The target is a bacterial ester cyclase, with the sequence: MSKNKELVAKWFDSVWGANYNPEVIRELAADDIFFHYPMHGEFRGPEAVIAMLSDFRESFEDLNFWATGELIEEGNKVVATWDGGGTHTGKAFTESPFGGPLPANSGKVIRFTGTTIIEIENGKVKSEVGQEGAIDALLQMGLVQKTS

The starting binder is a nanobody, numbered sequentially along its chain: QVQLVESGGGLVQAGGSLRLACIASGRTFSILLMAWFRQAPGKEREFVAAINSRRGKTYYGESVKGRFTISRDNAKNTVYLQMNRLKPEDTAVYFCAANIPIPATSGSRGPSFFWGQGTQVTVSS

The two are predicted to dock like this:
């Protein structure tokens, strides 16, 4: 794997994988990192990113995402397609910009996919921007309904 | 490949007890969570209980809290559901489930969340 792909593999495992590690996130994130997912919103700086991740993982304590293909590299950007999810066994999930809270310990199981672009600058993660299939997760959580 | 096999279901009178077991086999190291769900005919699947495998923390659906206890035996890759003070409303097929992590760069498209075949619990009046 390339140097950028190796960095992204370590980053993704620490952020979204089974080995969540805020210390690695602080080490690898640029001070002005930009982080955006439609389901979670925008975050700037490592501590804002860690706060969002910790909050999400307090709701879904078994959270695990993984890349579903080879990482794709173009210049300083690495792209991953991913899959994953978890079980809502923790605190109320209030993070979603799309609707009201999912009450604590609902037991809802989520599984969804997405695509994420990670930009590397000076050996640090400068940005992470993803597009997730959030409609699957929202339906599974009961926060939206199909019409008819 | 992972298989989950439930046992211990049956017919019991209201107020009675049953103990379900779920044995996980195959690629089962690093299980993140094991859980029980149930489904009565014509109803949506309902969360019953879960145990976080890393920390042993337990979680219960509101309808069973105080009556059911989930526990595990990691040496046998087995999770148990002790069901006390059973009510007719507890009648359902009980499914074991497990969340097993996929490594971050595996490239896998396979499932990470596995279900057993279910075991019937029937509580008579």
């Amino acid at each position: 794997m390339s140097k950028n792909k190796e960095l992204v593999a370590k980053w993704f495992d620490s952020v979204w994988g089974a080995n969540y590690n805020p210390e690695v996130i602080r080490e690898l994130a640029a001070d002005d990192i930009f982080f955006h997912y439609p389901m979670h919103g925008e975050f700037r700086g490592p501590e804002a990113v860690i706060a969002m991740l910790s909050d999400f993982r307090e709701s879904f304590e078994d959270l695990n995402f993984w890349a579903t293909g080879e990482l794709i590299e173009e210049g300083n950007k690495v792209v991953a397609t991913w899959d994953g999810g978890g079980t809502h066994t923790g605190k109320a999930f209030t993070e979603s910009p799309f609707g009201g809270p999912l009450p604590a310990n609902s037991g809802k199981v989520i599984r969804f996919t997405g695509t994420t672009i990670i930009e590397i600058e000076n050996g640090k993660v400068k940005s992470e921007v993803g597009q997730e299939g959030a409609i699957d997760a929202l339906l599974q959580m009961g926060l939206v309904q199909k019409t008819s | 490949q992972v298989q989950l096999v439930e046992s211990g279901g049956g017919l019991v009178q209201a107020g009675g007890s049953l103990r379900l077991a779920c044995i996980a086999s195959g690629r089962t190291f690093s299980i993140l969570l094991m859980a029980w769900f149930r489904q009565a005919p014509g109803k949506e699947r309902e969360f019953v209980a879960a145990i976080n495998s890393r920390r042993g923390k337990t979680y219960y659906g509101e309808s069973v809290k105080g009556r059911f206890t989930i526990s595990r035996d990691n040496a046998k890759n087995t999770v148990y559901l002790q069901m006390n003070r059973l009510k007719p409303e507890d009648t359902a097929v009980y499914f074991c489930a497990a969340n097993i992590p996929i490594p971050a760069t595996s490239g896998s498209r396979g499932p990470s969340f596995f279900w057993g075949q279910g075991t019937q619990v029937t509580v008579s009046s």

All structures and changes in binding described here are computed predictions, not measurements.

What do Arg55→Asn and Ser108→Thr do to the strength of the complex?

Prediction: They strengthen it, and this variant becomes the running best. Position 55 in CDR2 has no steady contact before or after, while CDR3's Thr108 keeps serine's backbone hydrogen bond to the target's Trp66. The binder's Leu32 gains contact with the target's Ala18. Branched threonine may steady the loop, but the contacts offer little explanation.

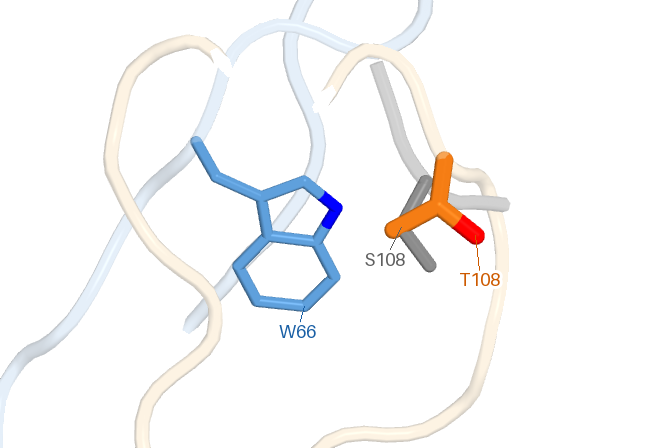
Ser108→Thr beside the target's Trp66, with the old side chain gray, the new one orange and the target blue. In every panel, a dashed line is a polar contact in that particular model; the description keeps to bonds found in a majority of the models.

In short, what is the expected effect of Asn52→Pro and Arg109→Leu on binding?

Prediction: They diminish it and are not kept. In CDR2, Pro52 rests against the target's Glu61, which asparagine only grazed. In CDR3, Leu109 still meets the target's Thr68 but loses the backbone hydrogen bond to its Arg111. The binder's Arg54 also loses its bond to the target's Ala18, and these losses may outweigh the added packing.

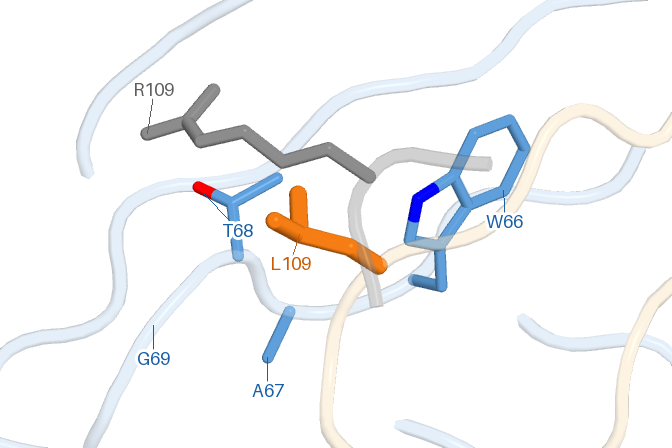
Arg109→Leu near target residues Trp66 to Gly69, with the old binder laid onto the new pose.

Does the variant with Asn55→Ile, Pro101→Ala and Ile102→Arg bind more tightly than the running best?

Prediction: Yes, more tightly, and all three mutations carry forward. Ile55 brushes the target's Glu61, while CDR3's Ala101 gives up most of proline's contact with the target's Ala18. Arg102 preserves a backbone bond to the target's Asn64 and packing on its Trp66, despite the like charge of its nearby Arg111. The binder's Gly107 adds a backbone bond to the target's Gly69, so CDR3 may be better seated, though no single mutation can take the credit.

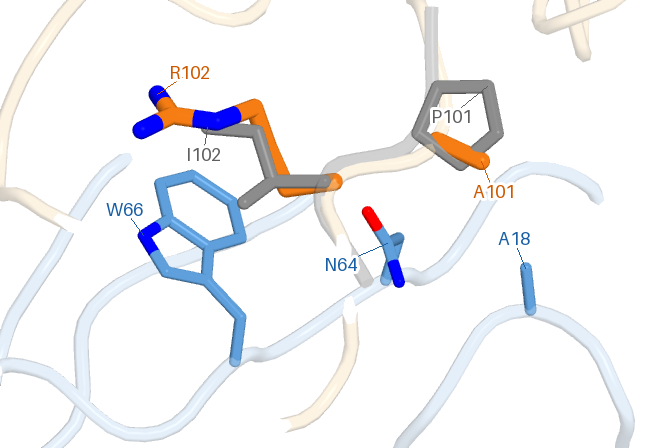
Ile102→Arg and Pro101→Ala with the target's Ala18, Asn64 and Trp66.

How would you describe the impact of Leu32→Gly and Leu33→His on binding?

Prediction: Strongly negative, most likely, so both CDR1 leucines stay. Gly32 has no side chain to replace leucine's packing against the target's Asp62 and Asn64. His33 keeps contact with Asp62 but trades the target's Thr87 for Glu61. The binder's Arg54 also leaves the target's Ala18. The leucines probably supply a close fit that this pair cannot reproduce.

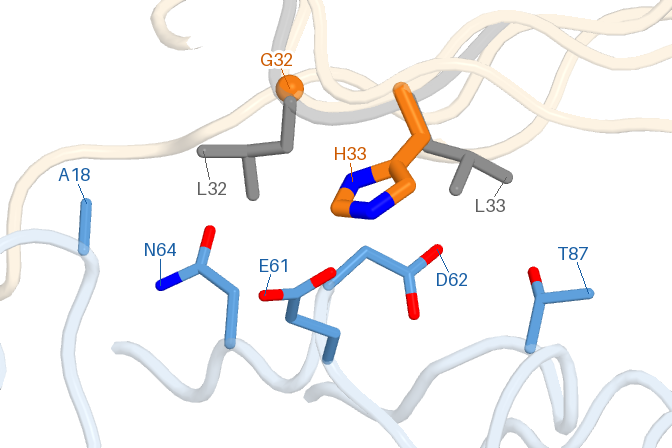
Leu33→His and Leu32→Gly with the target's Glu61, Asp62, Asn64 and Thr87.

How would you characterise the effect of Arg102→Glu, Pro103→Val and Ala104→Gly?

Prediction: Very unfavourable: binding suffers badly, and the running best stands. None of these CDR3 positions retains a steady contact. Position 102 loses the target's Asn64 and Trp66, and position 104 loses packing on the target's Asp13 and a backbone bond to its Ala67. Glutamate might seem suited to the target's Arg111, but no salt bridge forms. Removing proline and adding glycine may loosen the loop.

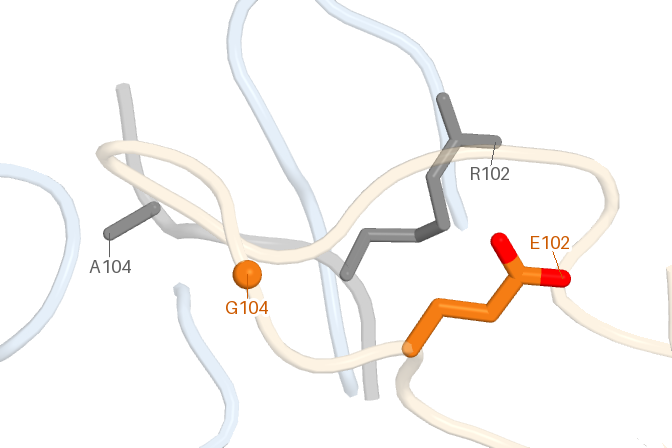
Ala104→Gly and Arg102→Glu, with the old binder laid onto the new pose and no target residue close enough to draw.

What do Leu32→Thr and Arg54→Glu do to the strength of the complex?

Prediction: They weaken it and are dropped. The shorter Thr32 only skims the target's Asp62. In CDR2, Arg54 lay against the target's Ala18 and bonded to its backbone, whereas Glu54 makes no steady contact. Glutamate cannot donate a hydrogen bond to a backbone carbonyl as arginine can, which may explain part of the loss.

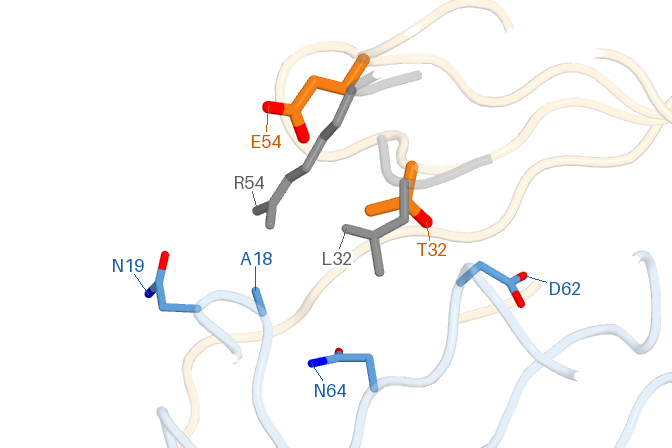
Leu32→Thr and Arg54→Glu with the target's Ala18, Asn19, Asp62 and Asn64.

Briefly, what effect on binding is expected from Thr108→Leu and Phe113→Ser?

Prediction: They diminish it greatly, and neither is kept. Leu108 preserves the backbone bond to the target's Trp66, but Ser113 in CDR3 loses phenylalanine's contact with the target's Val109. The whole binder shifts, giving up packing on the target's Ala18, Gly90 and Ser106. A small polar group is probably a poor substitute for a ring against valine.

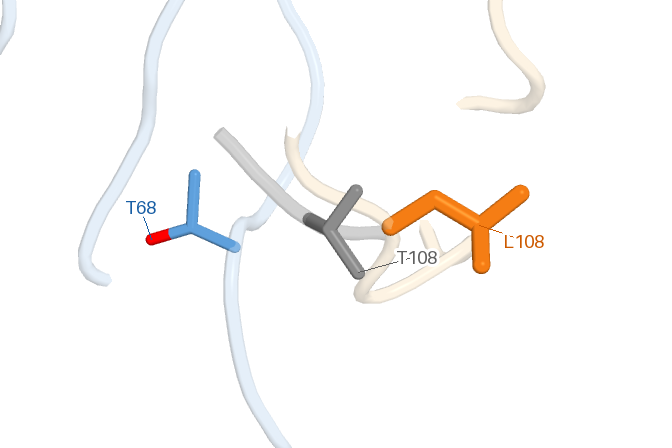
Thr108→Leu beside the target's Thr68.

Does the variant with Ala50→Gly and Pro111→Arg bind more tightly than the running best?

Prediction: No, less tightly, so it is set aside. CDR2's position 50 loses its faint contact with the target's Thr89. CDR3's position 111 remains just within reach of the target's own Arg111, now with a like charge. The binder's Gly107 loses its backbone bond to the target's Gly69, suggesting that proline may help shape the loop.

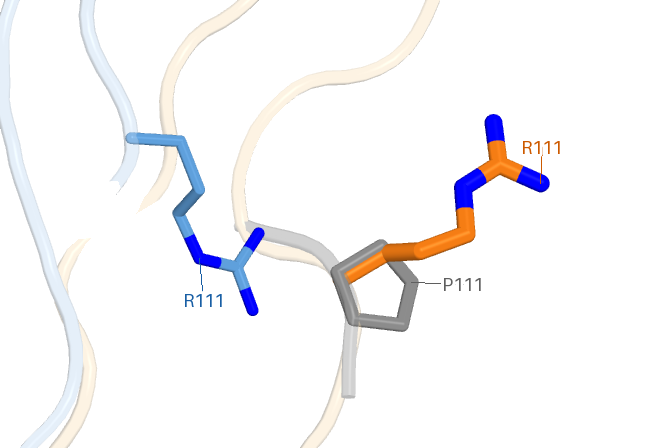
The binder's Pro111→Arg beside the target's Arg111.

How would you describe the impact of Ile55→Asn and Phe113→Tyr?

Prediction: Positive for binding, most likely, and this becomes the running best. Position 55 grazes the target's Glu61 either way. Tyr113 keeps a ring against the target's Val109 and adds a hydrogen bond to its Thr87, while the binder's Arg109 regains contact with the target's Thr68. The new hydroxyl is a plausible reason for the gain, although it is not tested alone.

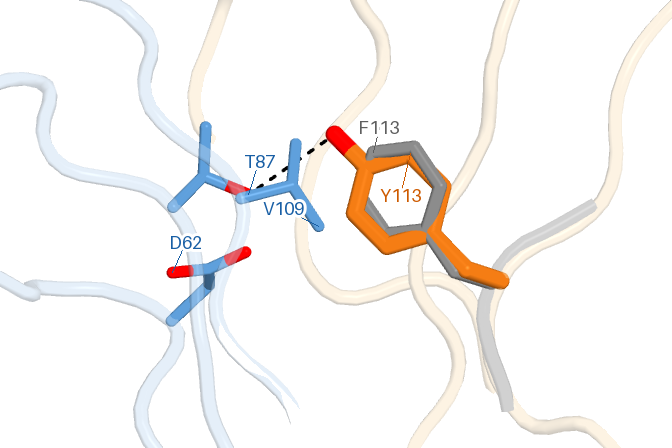
Phe113→Tyr with the target's Asp62, Thr87 and Val109.

How would you characterise the effect of Pro103→Val and Ser112→Leu?

Prediction: Very unfavourable: binding falls sharply, and both are discarded. Val103, like proline, hardly meets the target's Trp66. CDR3's Ser112 sat against that tryptophan, but Leu112 instead contacts the target's Gly85, Gly86 and Arg111. The binder's Arg109 loses its backbone bond to that Arg111. Extra bulk may displace the loop, and losing proline could contribute.

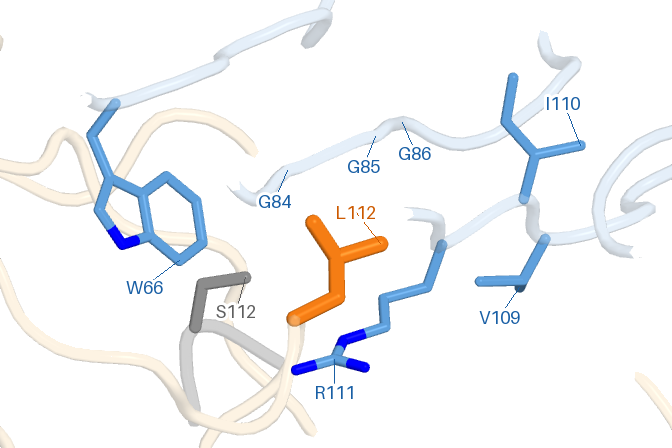
Ser112→Leu with the target's Trp66, Gly85, Gly86 and Arg111.

What do Leu32→Ala, Ile100→Val and Gly107→Leu do to the strength of the complex?

Prediction: They weaken it severely, leaving the running best unchanged. Ala32 retains only a trace of contact with the target's Asp62, and CDR3's position 100 remains marginal beside the target's Asn64. Leu107 presses against the target's Ala67 and Gly69 but loses the backbone bond to Gly69. Glycine may be what allows the two backbones to approach so closely.

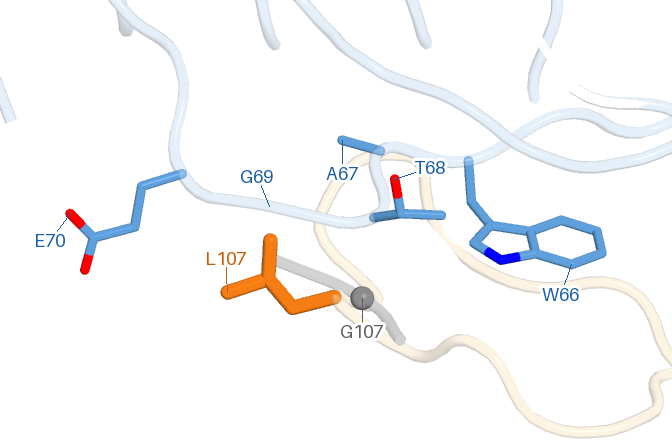
The binder's Gly107→Leu along target residues Trp66 to Glu70.

What is the expected effect of Leu32→Tyr and Tyr113→Lys?

Prediction: They greatly diminish binding and are not adopted. No reliable arrangement of the complex emerges, so the new contacts are unknown. Tyrosine may be too large for leucine's place against the target's Asp62 and Asn64, and lysine lacks the ring that lay against the target's Val109.

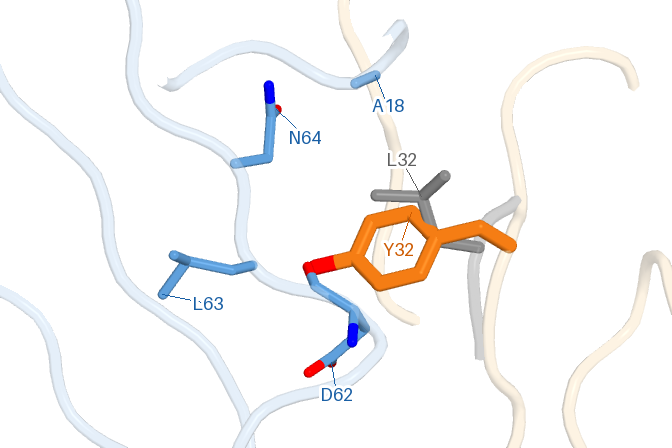
Leu32→Tyr near the target's Ala18, Asp62 and Asn64, with the variant laid onto the earlier design's pose.

Does the variant with Ala50→Met and Tyr59→Met bind more tightly than the running best?

Prediction: No, far less tightly, and it goes no further. CDR2's Tyr59 hydrogen-bonded to the target's Glu61 and lay against its Glu61, Thr89, Gly90 and Asn105. Met59 keeps only Asn105. Met50 makes fuller contact with Thr89, but this apparently cannot replace the broad ring and its hydroxyl.

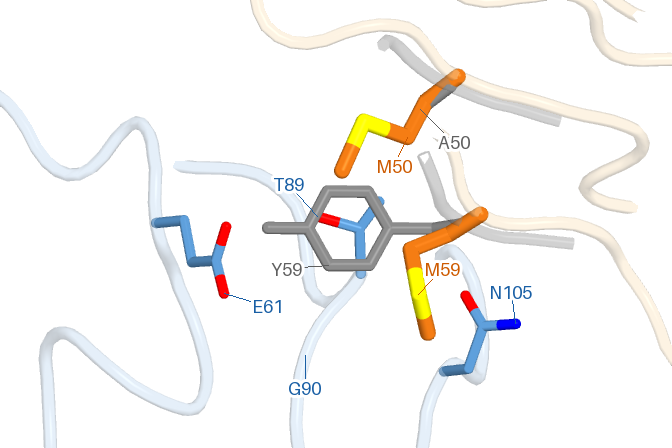
Tyr59→Met and Ala50→Met with the target's Glu61, Thr89, Gly90 and Asn105.

How would you describe the impact of Tyr59→Asp, Thr105→Ile and Ser112→Pro on binding?

Prediction: Strongly negative, most likely, so none is retained. The model cannot place this binder with confidence. Asp59 would remove the ring and bring a negative charge near the target's Glu61, while Pro112 could distort CDR3 beside the target's Trp66. The binder's Thr105 had only slight contact with the target's Ala9 and Ala67, leaving its role unclear.

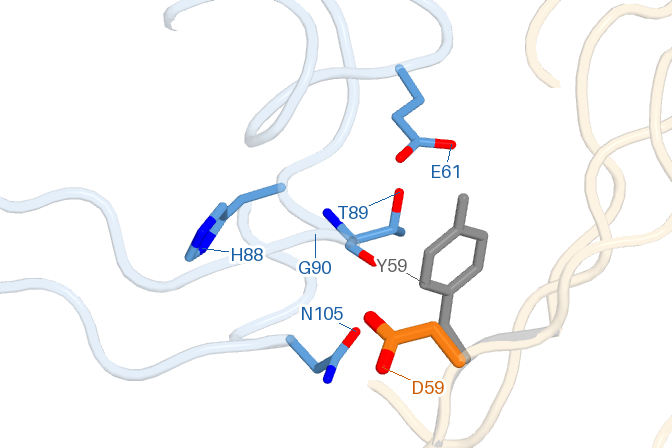
Tyr59→Asp near the target's Glu61, Thr89, Gly90 and Asn105, with the variant laid onto the earlier design's pose.

How would you characterise the effect of Ala50→Leu and Ser106→Gly?

Prediction: Very unfavourable: binding drops steeply, and the running best holds. CDR3's position 106 stays at the fringe of the target's Ala67. Leu50 gains packing on the target's Thr89, but the binder's framework Phe47 loses it, and its Leu33 loses the target's Thr87. As with methionine, a larger residue at 50 seems to crowd out its neighbours.

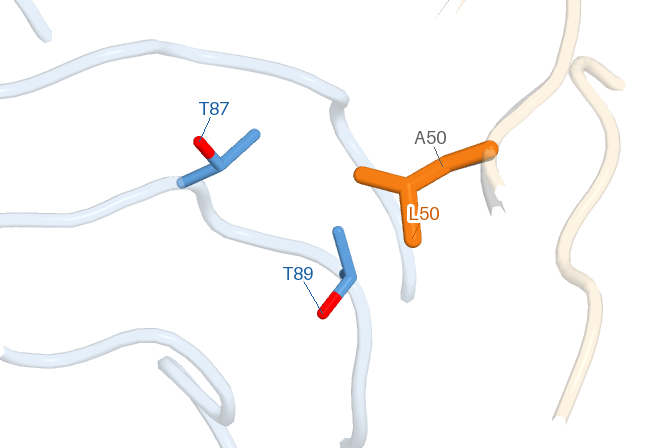
Ala50→Leu with the target's Thr87 and Thr89.

What do Leu32→Ser, Arg54→Ile and Tyr59→Asp do to the strength of the complex?

Prediction: They weaken it greatly and are not kept. No dependable pose is found. Serine probably loses leucine's packing, isoleucine's side chain cannot hydrogen-bond to the target's Ala18, and aspartate may repel its Glu61. Their separate costs are unknown.

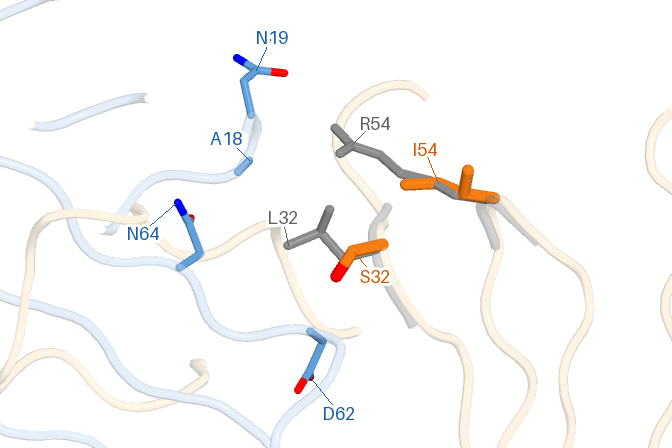
Arg54→Ile and Leu32→Ser near the target's Ala18, Asp62 and Asn64, with the variant laid onto the earlier design's pose.

The best design overall carries Arg55→Asn, Pro101→Ala, Ile102→Arg, Ser108→Thr and Phe113→Tyr. It has a confidently modelled interface and is predicted to bind far better than the starting nanobody.

Its sequence is: QVQLVESGGGLVQAGGSLRLACIASGRTFSILLMAWFRQAPGKEREFVAAINSRNGKTYYGESVKGRFTISRDNAKNTVYLQMNRLKPEDTAVYFCAANIARPATSGTRGPSYFWGQGTQVTVSS

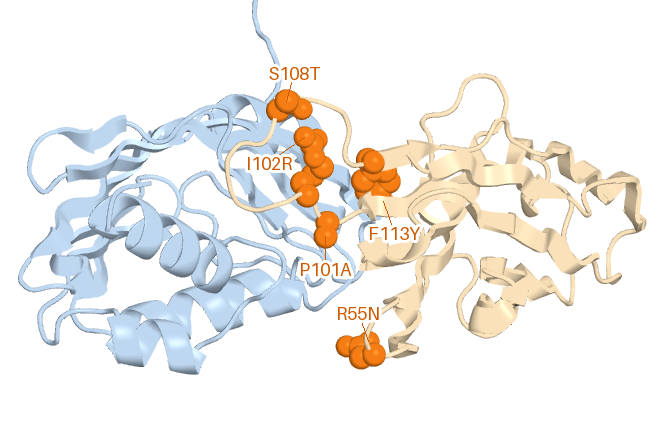
The final complex, with the target pale blue, the binder pale orange and side chains that differ from the start as orange spheres.

What does this target want from a binder?

Every variant combines mutations, so individual preferences are inferences. The predictions favour a CDR3 whose backbone hydrogen-bonds to the target's Asn64, Trp66, Ala67, Gly69 and Arg111. That fit goes with small binder residues at Ala104, Gly107 and Ser112, prolines at 103 and 111, and Arg102 against the tryptophan. Binder position 113 favours an aromatic ring against the target's Val109, preferably tyrosine, which also bonds to its Thr87.

In CDR1, the predictions favour Leu32 and Leu33 against the target's Asp62. In CDR2, they favour Arg54 bonding to the target's Ala18 backbone, Lys57 and Tyr59 engaging its Glu61, and a modest alanine at 50. The binder's Asn99 adds a hydrogen bond to the target's Asp62, and framework Phe37 and Phe47 pack around target residues 105 to 109.

The predictions disfavour replacing the binder's Leu32 with anything tried, removing its rings at 59 or 113, placing acids at 54, 59 or 102, or adding bulk at 50, 107 or 112. Extra packing tends not to pay when it costs the backbone hydrogen bonds along CDR3.